Scientist: The target is a rhodanese domain-containing protein from Bacillota.

Target sequence: MKHKKIVFVCTGNTCRSPMAEAALKEELRKRKIRWYSVSSAGLRAKDGAPMSENSRRALQEAGIPVSETFASRRLTPKILSEAYAVVCMTEEQARLLAPAPNVTCMYALAGRDIPDPYGQGTDVYRATLRAIAECMPSVIRGLDIKNEK

Starting minibinder: SLFEKAIKILEELVKKLAKKPEFRIFAKMLMARYQEEFEKAKANGEDSKEILKEMLENIREILEELKEEGFDPKIVEKLLKEIAKLEEEAEKQ

This is the structural model for those sequences.
């Protein structure tokens, strides 16, 4: 039985997309929605880097589980081809992958880009996670995520 | 230049990848990205050696994935040899 793969994409896969991955996983768990796997990747990531400390902290403070095994990864043609949906943090990032039919972005689904918090303080990361979490109902609707195969 | 040779490899990939649209998208994305970065580095008087090395690494990753999928082994092997030569030359700069 093969889960539909949802992949969040940002640049480095250490700040935004790991938080989006964790946020959607938690939302699906709360809704008891199965049959989807959630992961993330970066357009310019190196493989194996840890999540940003500020992202990890923001998730913990929000009560969202943080994967102990998280490691960044590069978005690859294989990941793109195998995904049910690729969701970029910004419209600009999605345009780099055009015309891939399974690529969309937070702006298209939820009406807002998720700006890069890199280099900024903890409060910016908290606000970024809040924005991401607020988008998740719209992501679920826009990707037609259902509690069925 | 080494950059121009790397661009020609990506151009050949775009031509050969009609049946592999995801790989074709990545080849085009890399072309656009590195054309912009090389022009920016040139305009700022910055060294482009690390930009070139990153570019070659990304092209190699595309080729290695194509190899794993068994795509046109003669073309992939040829281009991997070309990338190895460019990588060697880039280290000498």
């Amino acid at each position: 039985m093969k889960h539909k793969k949802i992949v969040f994409v940002c640049t480095g896969n250490t700040c935004r997309s790991p938080m989006a991955e964790a946020a959607l996983k938690e939302e699906l768990r709360k809704r008891k929605i199965r049959w989807y796997s959630v992961s993330s990747a970066g357009l310019r990531a190196k493989d194996g880097a840890p999540m940003s400390e500020n992202s990890r902290r923001a998730l913990q403070e929000a009560g969202i589980p943080v994967s102990e095994t998280f490691a960044s990864r590069r978005l690859t043609p294989k990941i793109l081809s195998e995904a049910y949906a690729v969701v970029c943090m910004t419209e600009e990032q999605a345009r780099l992958l055009a015309p891939a039919p399974n690529v969309t972005c937070m702006y298209a689904l939820a009406g807002r880009d998720i700006p890069d918090p890199y280099g900024q303080g903890t409060d910016v990361y908290r606000a970024t996670l809040r924005a991401i979490a607020e988008c998740m109902p719209s992501v679920i609707r826009g990707l037609d995520i259902k509690n069925e195969k | 230049s080494l950059f121009e040779k790397a661009i020609k490899i990506l151009e050949e990939l775009v031509k050969k990848l009609a049946k592999k649209p995801e790989f074709r998208i990545f080849a085009k994305m890399l072309m656009a990205r590195y054309q912009e970065e090389f022009e920016k580095a040139k305009a700022n008087g910055e060294d482009s050696k690390e930009i070139l090395k990153e570019m070659l690494e990304n092209i190699r990753e595309i080729l290695e994935e194509l190899k794993e999928e068994g795509f046109d082994p003669k073309i992939v092997e040829k281009l991997l040899k070309e990338i190895a030569k460019l990588e060697e030359e880039a280290e000498k700069q």

Colleague: All structures and binding changes here are computed predictions, not laboratory measurements.

Scientist: What does F23A+R33K+E61Q+E65D do to the binder?

Colleague: It is predicted to weaken binding greatly, and the model cannot place the binder reliably. In the starting design, helix 2 sets F23 against the target's P77, while R33 hydrogen-bonds to the target's L43 backbone. On helix 3, E61 forms a salt bridge with target R74 and E65 touches target T76. Losing bulk, reach and charge together probably disturbs both helices' contacts.

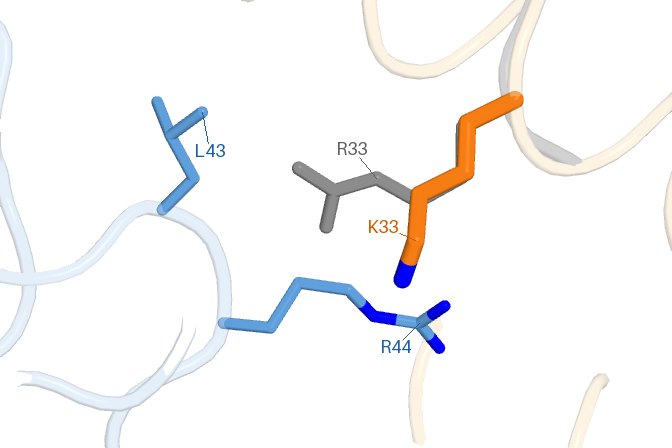
R33K near target L43 and R44, overlaid on the earlier pose, with the old side chain gray, the new one orange and target residues blue. Throughout, dashed lines are the polar contacts of just the one model drawn; the text follows the consensus of the predictions, so the two can differ.

Scientist: And F23M+R33Q+E54R+E61K?

Colleague: Predicted binding is much weaker, with no dependable placement. The binder's E54 and E61 pair with the target's R44 and R74, so making both positive plausibly turns attraction into repulsion.

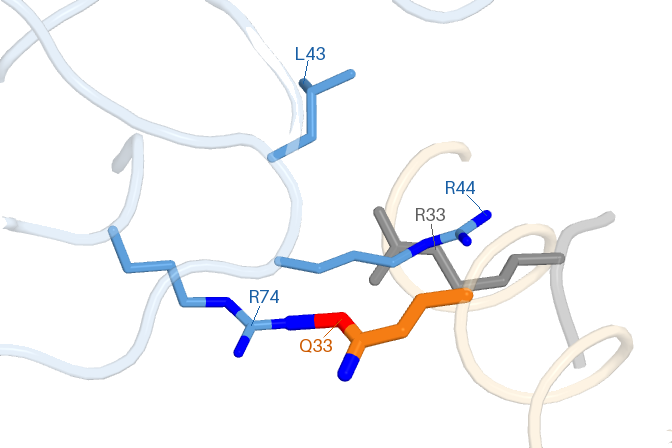
R33Q with target L43, R44 and R74.

Scientist: How does F26Q+R33W fare?

Colleague: It comes out far behind in the prediction, and its position is uncertain. The binder's F26 nestles among target L75, T76, P77, L80 and L97, a largely nonpolar patch that should suit glutamine poorly. Tryptophan also gives up R33's side-chain hydrogen bond, so either mutation could contribute.

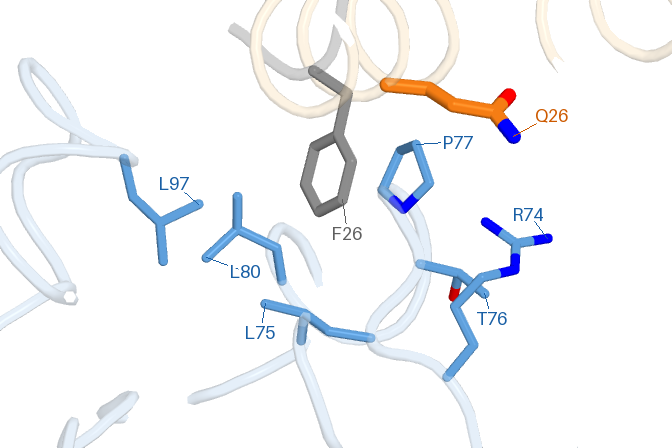
F26Q with target L75, T76, P77, L80 and L97.

Scientist: What about F23Y alone?

Colleague: It is predicted to strengthen binding and becomes the current lead. Tyrosine keeps an aromatic ring against the target's P77, and the binder's E65 gains hydrogen bonds to target T76 and the K78 backbone. The added hydroxyl has no evident partner, so the benefit may be indirect.

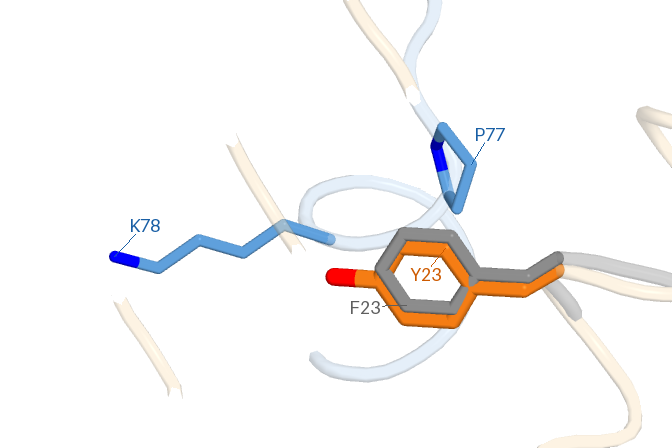
F23Y beside target P77 and K78.

Scientist: Building on that, E22Q+E65N?

Colleague: Predicted affinity decreases sharply, and no trustworthy complex emerges. The binder's E22 lies against target P77, L80 and S81. Both mutations remove a negative charge, and the shorter asparagine may not reach E65's hydrogen-bond partners.

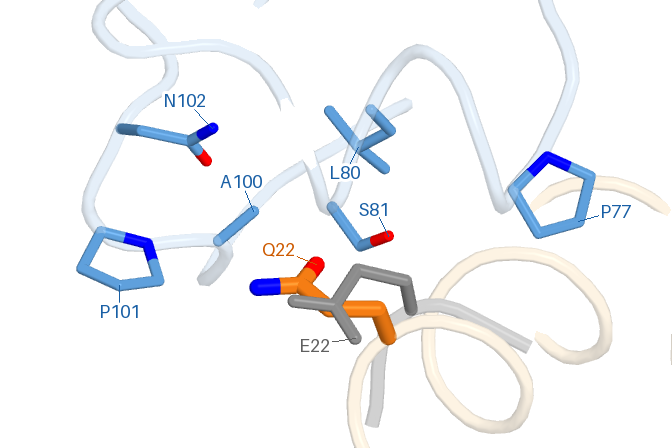
E22Q near target P77, L80 and S81.

Scientist: Next, F26Q+E37G+E54Q+E61D?

Colleague: This falls far behind the current lead in the prediction, without a credible pose. It removes the F26 ring and both binder acids that pair with target R44, and shortens the one facing R74. Glycine may also loosen helix 2.

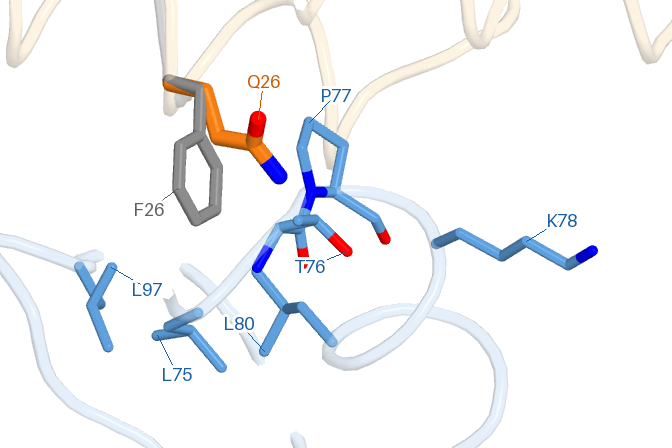
F26Q overlaid on the earlier pose, with target L75, P77, L80 and L97.

Scientist: What happens with I25V+E61K?

Colleague: Predicted binding is much weaker, and the docking is unresolved. The binder's I25 touches target L97, P99 and A100, and valine offers less surface there. Lysine puts a positive charge near target R74, which is probably unfavorable.

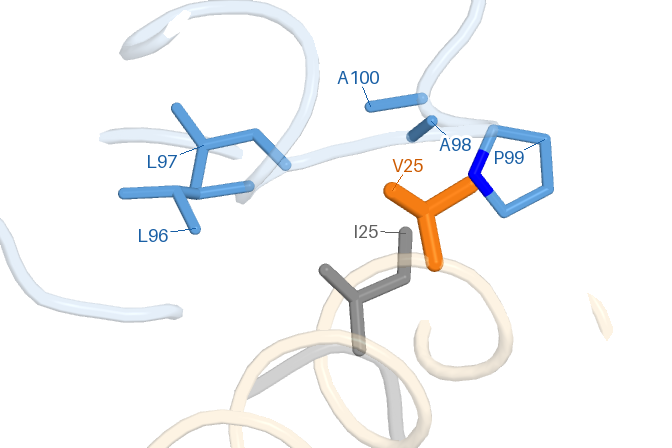
I25V overlaid on the earlier pose, with target L97, P99 and A100.

Scientist: And E54A+E65R?

Colleague: The pair is predicted to weaken binding greatly, leaving the arrangement in doubt. Alanine cannot keep the salt bridge to target R44. Arginine cannot accept hydrogen bonds as E65 does, and may be repelled by target K78.

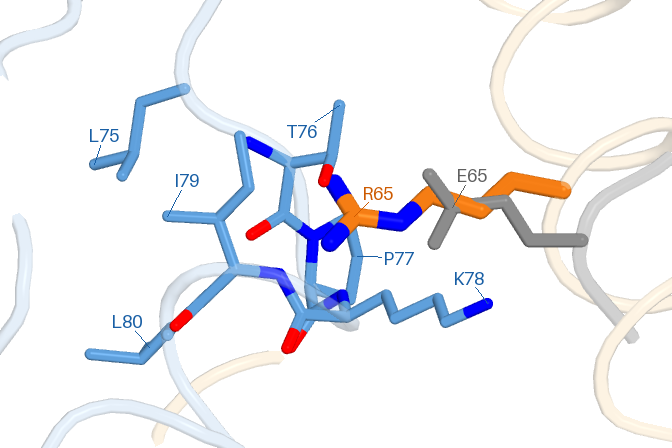
E65R overlaid on the earlier pose, with target T76, P77 and K78.

Scientist: How about Y23I+E54F+I62Y+E65W?

Colleague: Predicted affinity decreases steeply, with no convincing fit. The binder loses its ring against target P77 and its acids facing R44 and T76. Its I62 only grazes P77, and large aromatics at 62 and 65 may crowd that area.

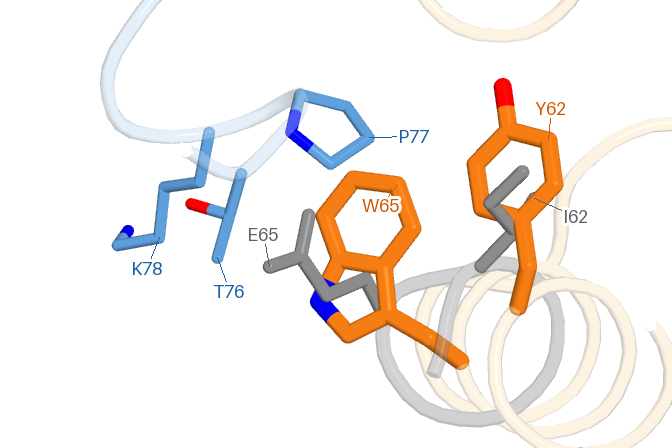
E65W and I62Y with target T76, P77 and K78.

Scientist: What does E37Q do?

Colleague: It comes out far behind in the prediction, and the binder finds no reliable position. Glutamine nearly matches glutamate in shape but lacks the charge for a salt bridge with target R44. As this is the only mutation, that charge appears important.

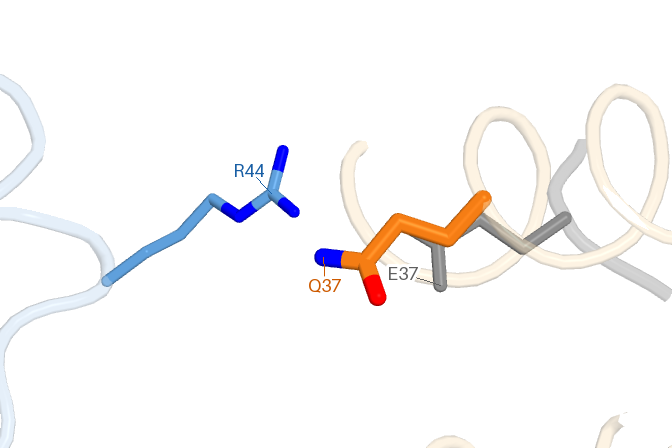
E37Q beside target R44.

Scientist: Then I25L+F26A+R33A+E65Y?

Colleague: Predicted binding is far weaker, with the pose again uncertain. The alanines remove the ring from the target's nonpolar patch and the hydrogen bond to its L43. Leucine reshapes the contact near target L97, and tyrosine replaces the acid at T76. The causes cannot be separated.

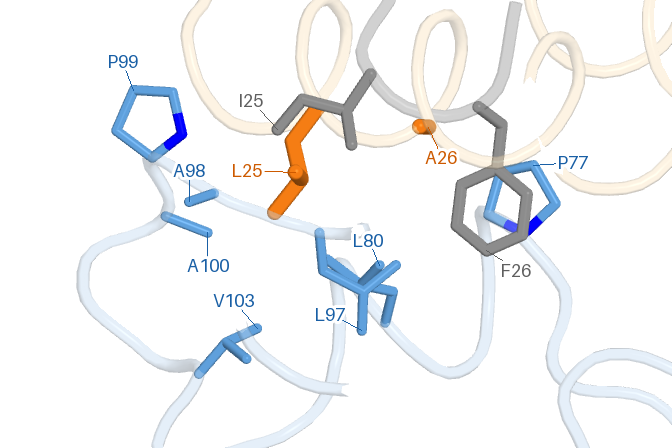
I25L and F26A with target P77, L80, L97 and A100.

Scientist: What about I25A+E57K?

Colleague: Predicted affinity decreases greatly. The binder's A25 retains only target A100, and K57 brings a like charge close to target R74, which E57 merely brushes. The binder's P21 and E22 reach target P101 and M29 reaches L97, but its E22–P77, F26–L97 and E54–R44 contacts disappear. Repulsion and lost packing may both contribute.

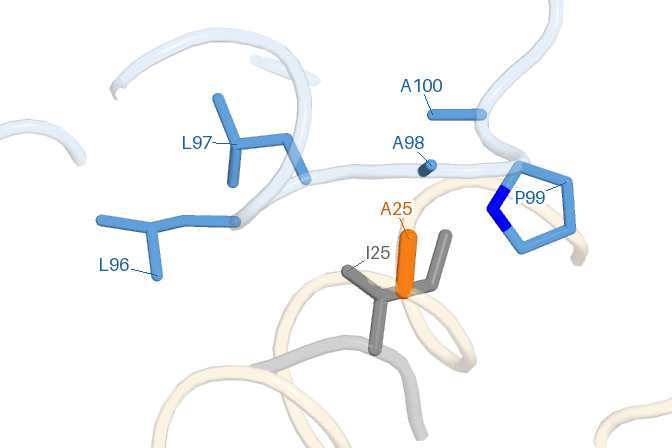
I25A with target L97, P99 and A100.

Scientist: And E22H+F26I?

Colleague: It is predicted to weaken binding severely, and no clear pose results. Histidine changes the side chain lying against target L80 and S81. Isoleucine remains hydrophobic, but its branched shape may not cover the patch as F26's flat ring does.

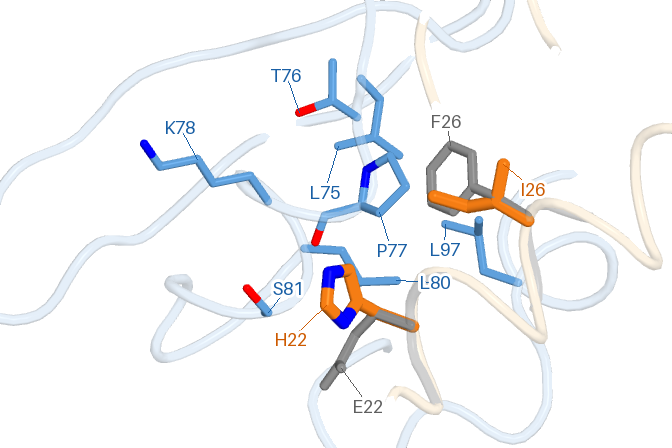
F26I and E22H overlaid on the earlier pose, with target P77, L80, S81 and L97.

Scientist: How does V14I+E61T fare?

Colleague: It comes out far ahead in the prediction and becomes the current lead. T61 trades the salt bridge with target R74 for a hydrogen bond and also touches target T76. The binder's E65 now rests against target K78, and its E68 gains a salt bridge there. Compact threonine may let helix 3 settle more closely. Position 14, in helix 1, has no lasting target contact, but could help internally.

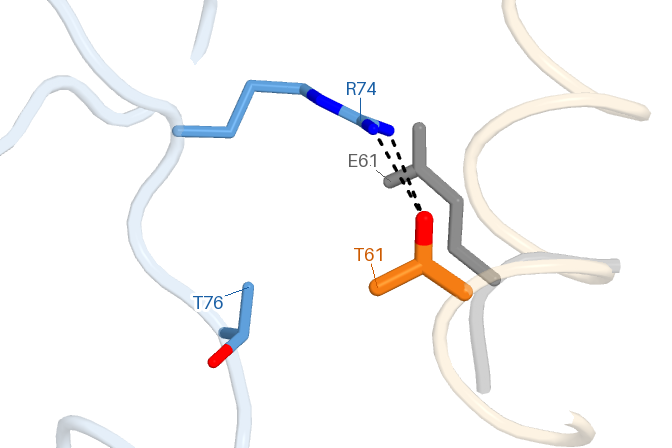
E61T with target R74 and T76.

Scientist: From there, I25A alone?

Colleague: Predicted binding is weaker. Alanine keeps target A100 but loses L97 and P99, and the binder's F26 also loses L97. Its E22 reaches target P101, which apparently does not compensate in this design.

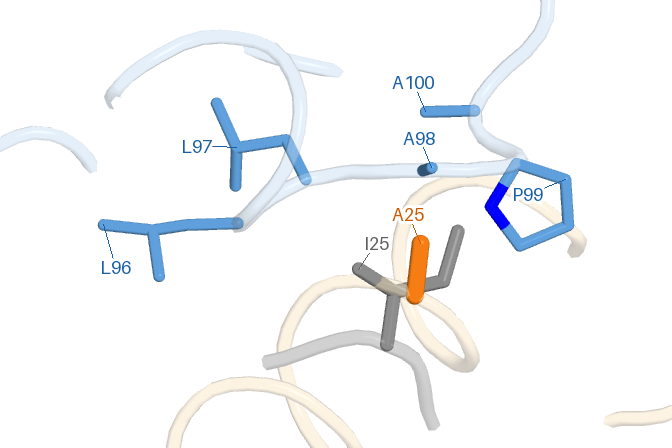
I25A near target L96, L97, P99 and A100.

Scientist: What about I25V+F26Y+I62T+E65M?

Colleague: Predicted affinity decreases sharply, and the binder docks differently. V25 moves to target S81, Y26 keeps only P77, and T62 loses P77. M65 gives up E65's hydrogen bonds and lies against target L75, T76, P77 and L80. Methionine may be competing for the patch F26 occupied.

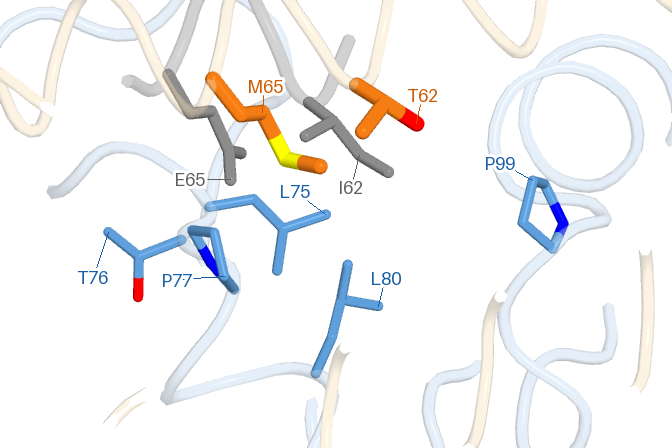
E65M and I62T with target L75, T76, P77 and L80, the old binder overlaid on the new pose.

Scientist: And E22H+Y23F+I25A+R33I?

Colleague: This is predicted to strengthen binding and becomes the current lead. H22 keeps target L80 and S81, adds P101 and hydrogen-bonds to N102. F23 still meets P77. I33 gives up the hydrogen bond to target L43 but touches R44 and L96, and no longer sets a positive charge beside R44. The binder's M29 gains contact with target L43, and its E37 with R44.

A25 only skims target L96, L97, A98 and A100, and F26 loses L97. Since I25A alone is unfavorable in the prediction, the other mutations probably offset or accommodate it.

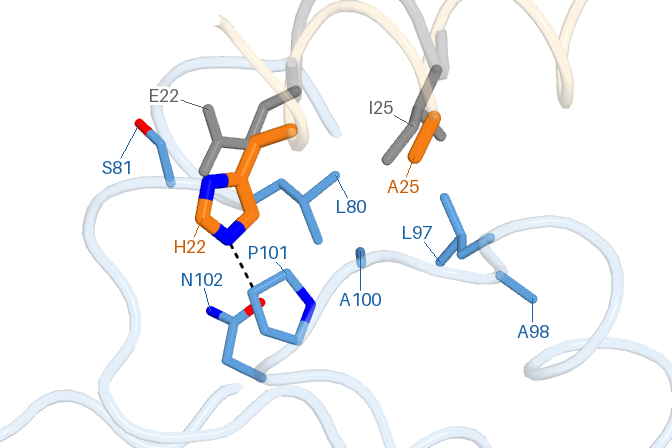
E22H and I25A with target L80, S81, L97, A100, P101 and N102.

Scientist: What does H22E+K85E do?

Colleague: It comes out behind in the prediction. Glutamate keeps target L80 and S81 but loses P101 and the hydrogen bond to N102. The binder's position 85, in helix 4, has no sustained target contact either way, so losing histidine is the likelier cause, though it is not isolated.

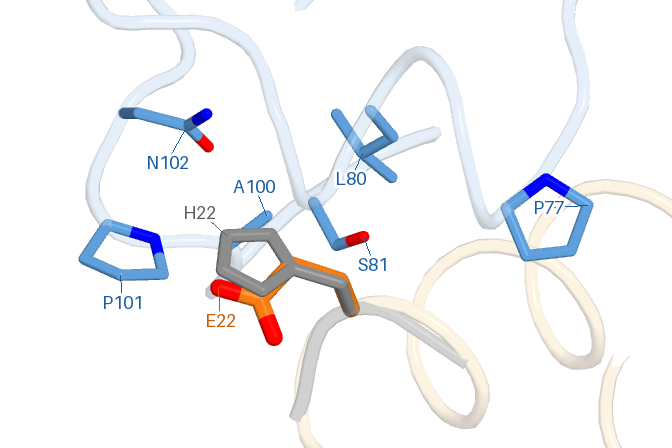
H22E with target L80, S81, P101 and N102.

Scientist: Which design is best overall?

Colleague: The current lead, which carries V14I+E22H+I25A+R33I+E61T relative to the start, with position 23 back to phenylalanine. Its modelled interface is confident and its predicted binding is much stronger than the starting design's.

Final sequence: SLFEKAIKILEELIKKLAKKPHFRAFAKMLMAIYQEEFEKAKANGEDSKEILKEMLENIRTILEELKEEGFDPKIVEKLLKEIAKLEEEAEKQ

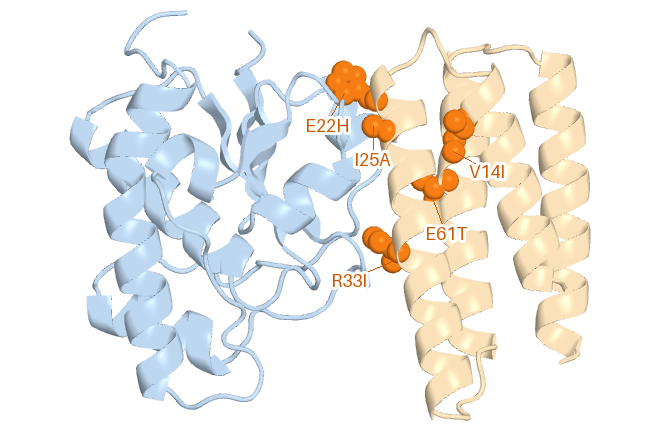
The final complex, with the target pale blue, the binder pale orange and side chains that differ from the start as orange spheres.

Scientist: What does this target want from a binder?

Colleague: The predictions favor a nonpolar center bordered by acids and hydrogen-bonding groups. On binder helix 2, that means phenylalanine at 26 against target L75, T76 and P77, an aromatic ring at 23 against P77, and hydrophobic M29 and I33 near L96. Histidine at 22 reaches toward target P101 and N102.

Around that center, they favor binder E37 and E54 for target R44, and E57, N58 and a small polar T61 for R74. Glutamate at 65 suits target T76 and the K78 backbone.

They disfavor neutralizing E37 and shrinking I25 to alanine on its own. Replacing F26 or E65, or putting positive charges opposite the target's arginines, also looks risky, though that evidence comes only from combined mutations.